The target was a UPF0033 domain-containing protein from Thermosynechococcus: METLDLRGTPCPLNFVRTKLRLQQLPPQQPLEVWLDAGEPIEQVPDSLRMAGYEVLRIEPRQDYFALQVQRPA

The starting nanobody, numbered sequentially along its chain, was: QVQLVESGGGLVQAGGSLRLSCAASGRTSSLKATGWFRQAPGKEREFVAAIFLGIGFAYYADSVKGRFTISRDNAKNTVYLQMNSLKPEDTAVYYCAALRENYISRFPEEYDYWGQGTQVTVSS

Computed backbone of the complex, before any changes:
């Protein structure tokens, strides 16, 4: 599973970069995205779902969150 | 080892509110996340909301965001789903589910423990 590290990247740039990377992947191939706590993890998963992407998992790590997301079929 | 019991379902008019409870008993210290799924007749069980019991971060399905609020009371080993602005399409059996691992997932098959469900019916 490919990883995109967006810690330190503010909204909305983190969302834009996630979308661009997902567009380079086949449908239903998961991407793991690392997001800071606060605004990034509170807004990026919702924004991706509203844009039609699938949020698969959310896992808290020591000082960030790992989000698994994919393009739909 | 862990038993989950839902309560608080019932019949309510559209625009109304209900609060569901999920009481956990047994080895509840092993639980890391608790969430709600729902199943309408003829449909697959779908994710509604989940909360990490430690840090309290909550995540919602798009269809309920802004209308439903999940919360926890760790002293009572209970998780709540406050459902406001209910719509007929919210009609379903609501299931509580819990994980021993520290993540939340949209996939029902990843959850370790399940309640038996509580019916919510929203009339127009």

All structures and binding outcomes here were computed predictions, not measurements.

The first mutant, Y59R in CDR2, ranked far lower than the starting design. The tyrosine had rested against the target's P45, R49, V55 and I58 and hydrogen-bonded to R49. Arginine gained a salt bridge to target D46, but lost V55 and the hydrogen bond, and brought its positive charge close to R49. A neutral aromatic ring probably suited this patch better.

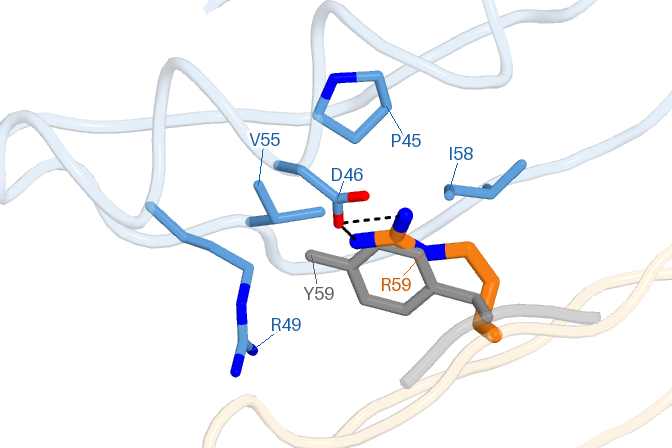
Y59R beside target P45, D46, R49, V55 and I58, with the old side chain gray, the new one orange and target residues blue. In every panel, a dashed line is a polar contact in that particular model; the text follows the consensus of the predictions, so the two can differ.

I104L, in CDR3, was expected to hurt. The backbone hydrogen bond to target I58 survived, but leucine did not lie against that residue as isoleucine had. The two are equal in size, so shape may have mattered: isoleucine branches next to the backbone, which favors the extended conformation used in pairing with a strand.

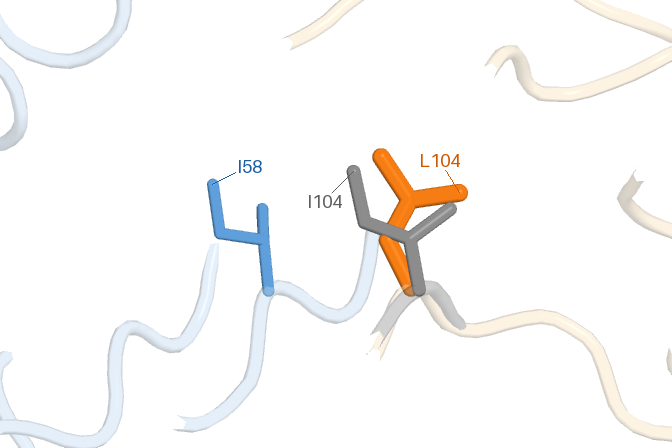
I104L with target I58.

The CDR3 pair N102Q+E110D ranked lower than the start. Glutamine still touched target P60, and aspartate kept the salt bridge to target R57, although the binder's I104 lost its packing against target I58. Altered side-chain lengths may have shifted the loop, but neither substitution could be blamed individually.

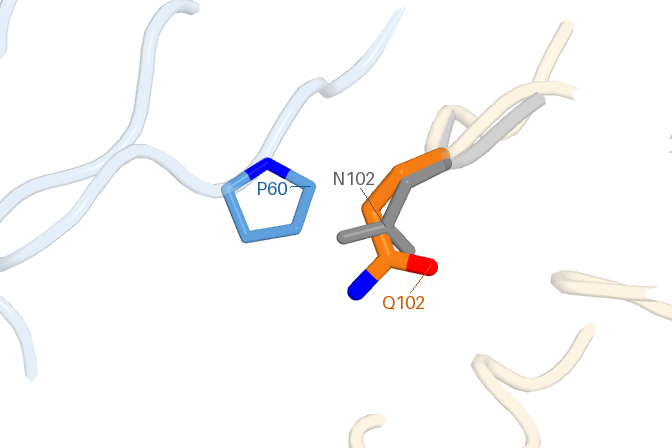
N102Q with target P60.

With F57M+S105Y, the nanobody ranked far lower. In CDR2, F57 had covered a hydrophobic patch formed by the target's I41, I58 and F65, while S105 in CDR3 had only grazed target L56 and R57. The mutant could not be placed reliably on the target, leaving it unclear whether the missing ring, the added bulk or both were responsible.

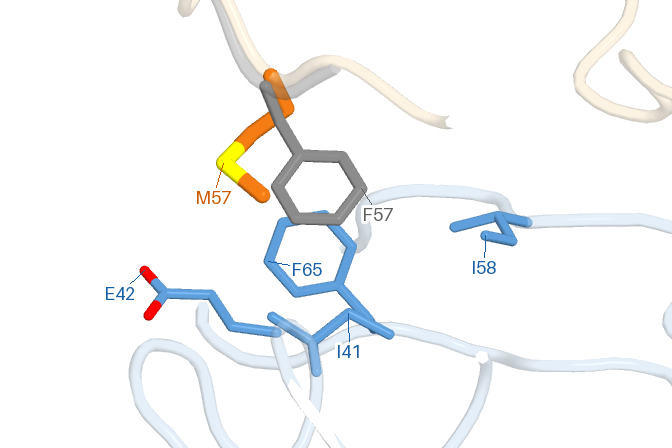
F57M laid onto the earlier design's pose, with target I41, E42, I58 and F65.

F52Y+Y59W was expected to hurt badly. F52 had leaned on target I58 and P60, and Y59 had spanned the target's helix and the neighboring strand. Both substitutions enlarged CDR2 side chains already in contact, so crowding was plausible, but there was no dependable model of the complex to confirm it.

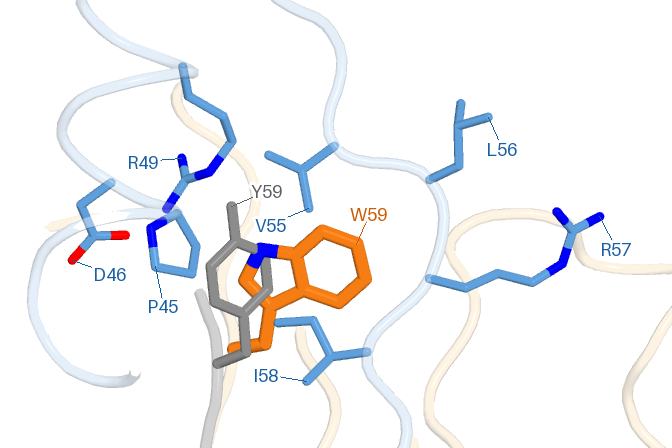
Y59W with target P45, D46, R49 and V55 through I58.

F52L ranked higher and became the working design. Leucine kept the contact with target P60 and gave up the one with I58. Elsewhere, the binder's I55, F57 and I104 lost packing against target P60, F65 and I58, respectively. These losses did not explain the gain, though a somewhat smaller hydrophobic side chain may have fitted more comfortably.

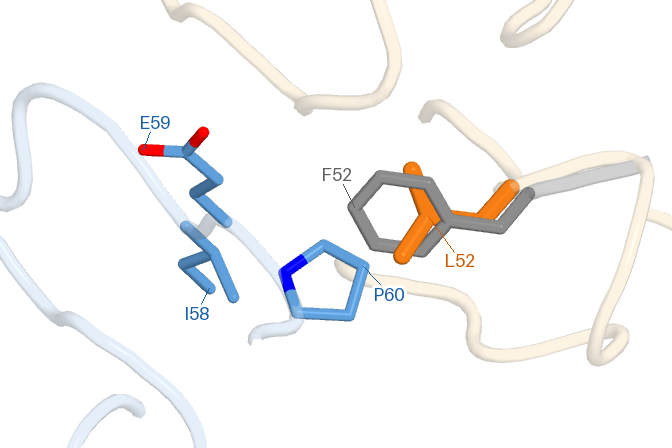
F52L with target I58, E59 and P60.

On that background, F107M in CDR3 left the ranking essentially unchanged and was not kept. Methionine lay against target L56 as phenylalanine had, and the binder's R106 picked up a contact with target V55. A long hydrophobic side chain apparently could stand in for the ring.

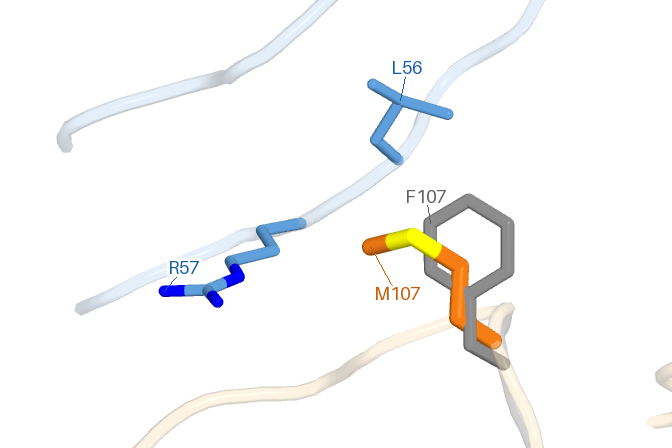
F107M with target L56 and R57.

G54S+F107S ranked below the working design. Position 54 in CDR2 made no lasting contact with the target as either residue, while serine at 107 lost hold of target L56. Uncovering that leucine was a likely cost, although replacing a glycine can also strain a loop.

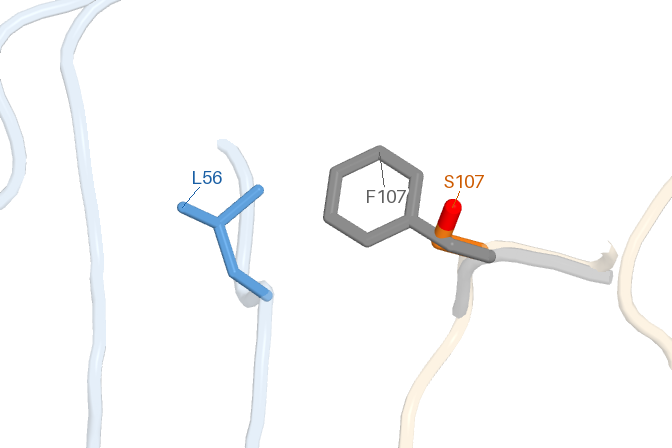
F107S with target L56.

The single substitution I104S was expected to hurt a great deal. Its backbone hydrogen bond to target I58 remained. Farther away, the binder's D62 lost a salt bridge to target R49, while its Y59 and F107 gained packing. The local contacts did not account for so large a drop; perhaps the branched isoleucine held CDR3 in a shape that a small, polar serine could not maintain.

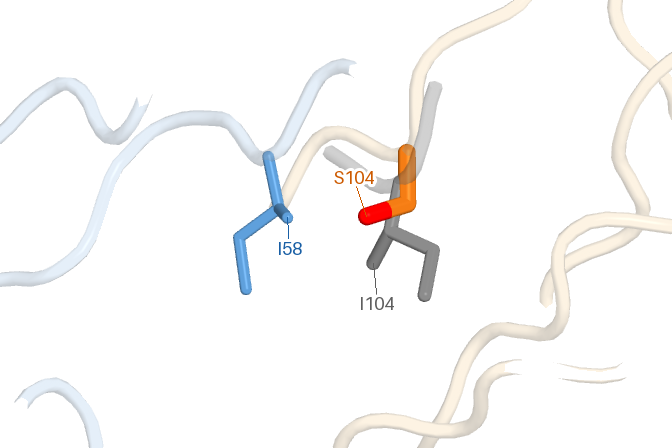
I104S with target I58.

Y59R, now in the presence of L52, ranked far lower. Arginine again paired with target D46 at the price of sitting near the like-charged R49. It kept its contact with target I58 but lost P45, V55 and the hydrogen bond to R49. On both backgrounds, the new salt bridge seemed a poor exchange for the tyrosine.

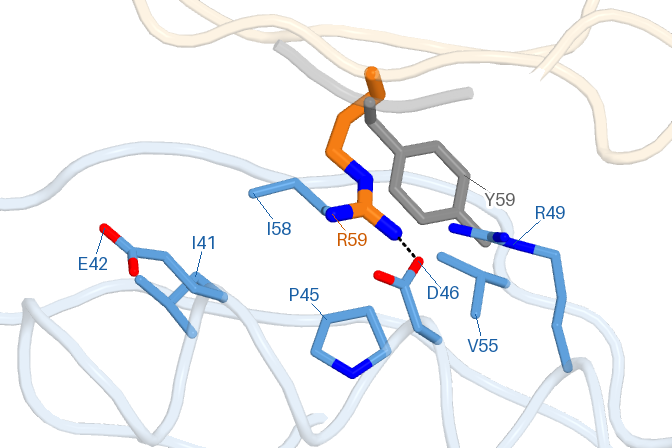
Y59R with target residues including P45, D46, R49, V55 and I58.

I55M+Y103R was expected to help, and both substitutions joined F52L in the working design. In CDR2, isoleucine had touched only target F65, whereas the longer methionine reached P60 too. In CDR3, tyrosine had rested on target R57 and E59; arginine stayed against the acidic E59 but came close to the like charge of R57. The binder's F107 also gained contact with target R57. Wider hydrophobic coverage or attraction to E59 could have contributed, but neither substitution was tested alone.

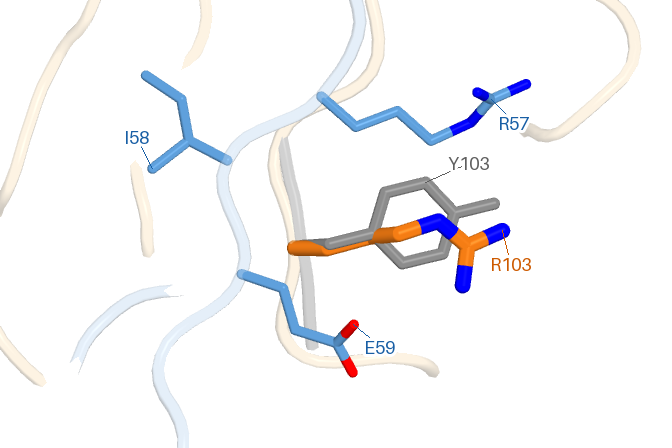
Y103R with target R57, I58 and E59.

The mutant M55I+F107S ranked far below this new working design. Returning to isoleucine gave up target P60, and serine made no stable contact where phenylalanine had covered target L56 and R57. Thinner packing in both loops probably lay behind the drop.

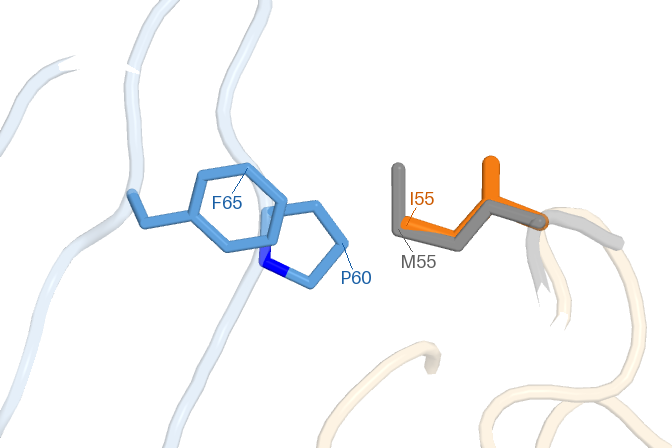
M55I with target P60 and F65.

R103Y+F107S was expected to hurt severely. Tyrosine regained its contact with target R57 and removed the like-charge pairing, yet serine at 107 again let go of target L56 and R57. Every mutant containing F107S had ranked lower, which cast suspicion on the serine, although it always came with a second substitution.

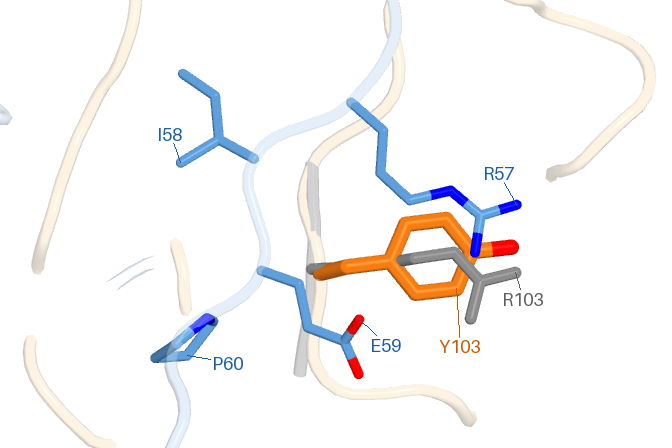
R103Y with target R57, I58, E59 and P60.

Next came I104P+R106L, which ranked far lower. The original residues had made backbone hydrogen bonds to target I58 and L56, respectively, aligning CDR3 with the target's strand. Proline lacks an amide hydrogen and restricts the backbone, so it may have disrupted that pairing. No reliable pose emerged, however, and the part played by R106L remained unknown.

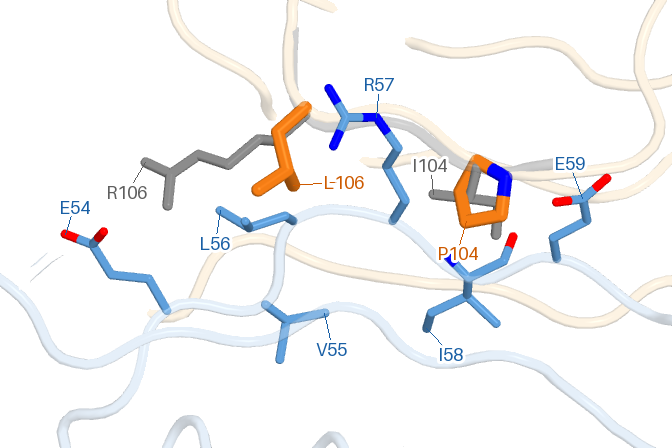
I104P+R106L laid onto the earlier design's pose, with target E54 through E59.

L52V was expected to hurt. Valine still touched target P60, while the binder's N102 traded its packing on that proline for a hydrogen bond to its backbone, and the binder's F57 and K65 gained contacts. These shifts offered no clear explanation. Since leucine outranked both phenylalanine and valine, an intermediate size may have fitted best.

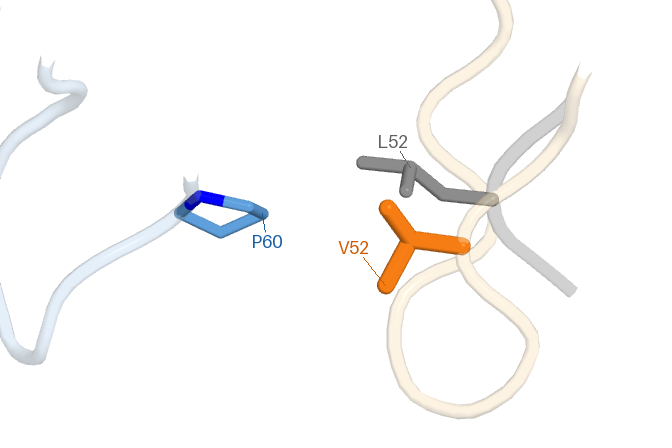
L52V with target P60.

Y59H+F107V ranked lower than the working design. Histidine retained target I58 but no longer reached P45 or V55, and valine only brushed target L56. The binder's D62 also lost its packing against target R49 and sat near the like-charged D46. Both smaller side chains covered less of the target, and either could have caused the decline.

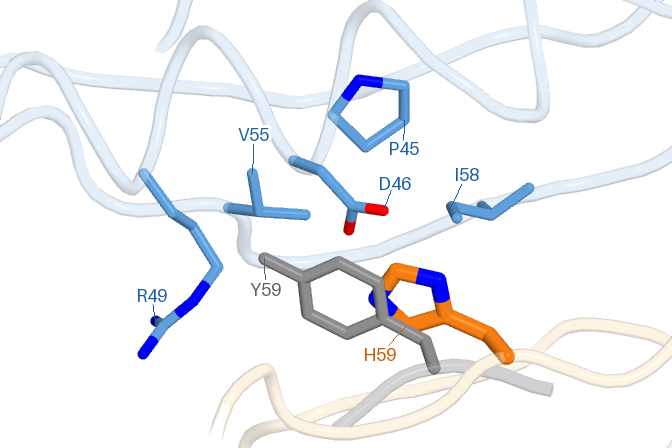
Y59H with target P45, D46, R49, V55 and I58.

The best design overall carried F52L+I55M+Y103R, ranked far higher than the start and had a confidently predicted interface. Its sequence was: QVQLVESGGGLVQAGGSLRLSCAASGRTSSLKATGWFRQAPGKEREFVAAILLGMGFAYYADSVKGRFTISRDNAKNTVYLQMNSLKPEDTAVYYCAALRENRISRFPEEYDYWGQGTQVTVSS

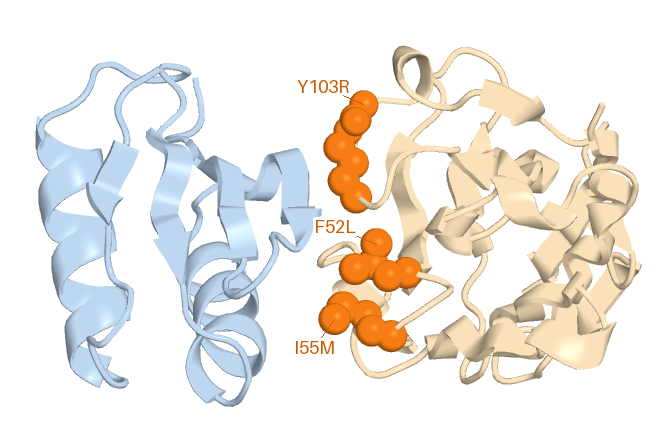
The final complex, with the target pale blue, the binder pale orange and side chains that differ from the start as orange spheres.

For this target, the predictions favored a binder that paired its CDR3 backbone, through I104 and R106, with the target's I58 and L56, and covered the nearby nonpolar surface. They preferred isoleucine at 104 and a large hydrophobic residue at 107, either phenylalanine or methionine, over target L56. In CDR2, the favored arrangement had leucine at 52 against target P60, F57 on target I41 and I58, and tyrosine at 59 across target P45, V55 and I58. The binder's M55, on target P60 and F65, and R103, beside target E59, were supported only as a pair. Salt bridges from the binder's D62, K65 and E110 to the target's R49, D46 and R57 completed the modelled interface, though none was tested in isolation.

The predictions argued against arginine at binder position 59, leucine or serine at 104, and shrinking 52 to valine. With less certainty, because the evidence came from double mutants, they also disfavored small residues at 107, proline in the strand-pairing segment, loss of the ring at 57, and larger aromatics at 52 and 59.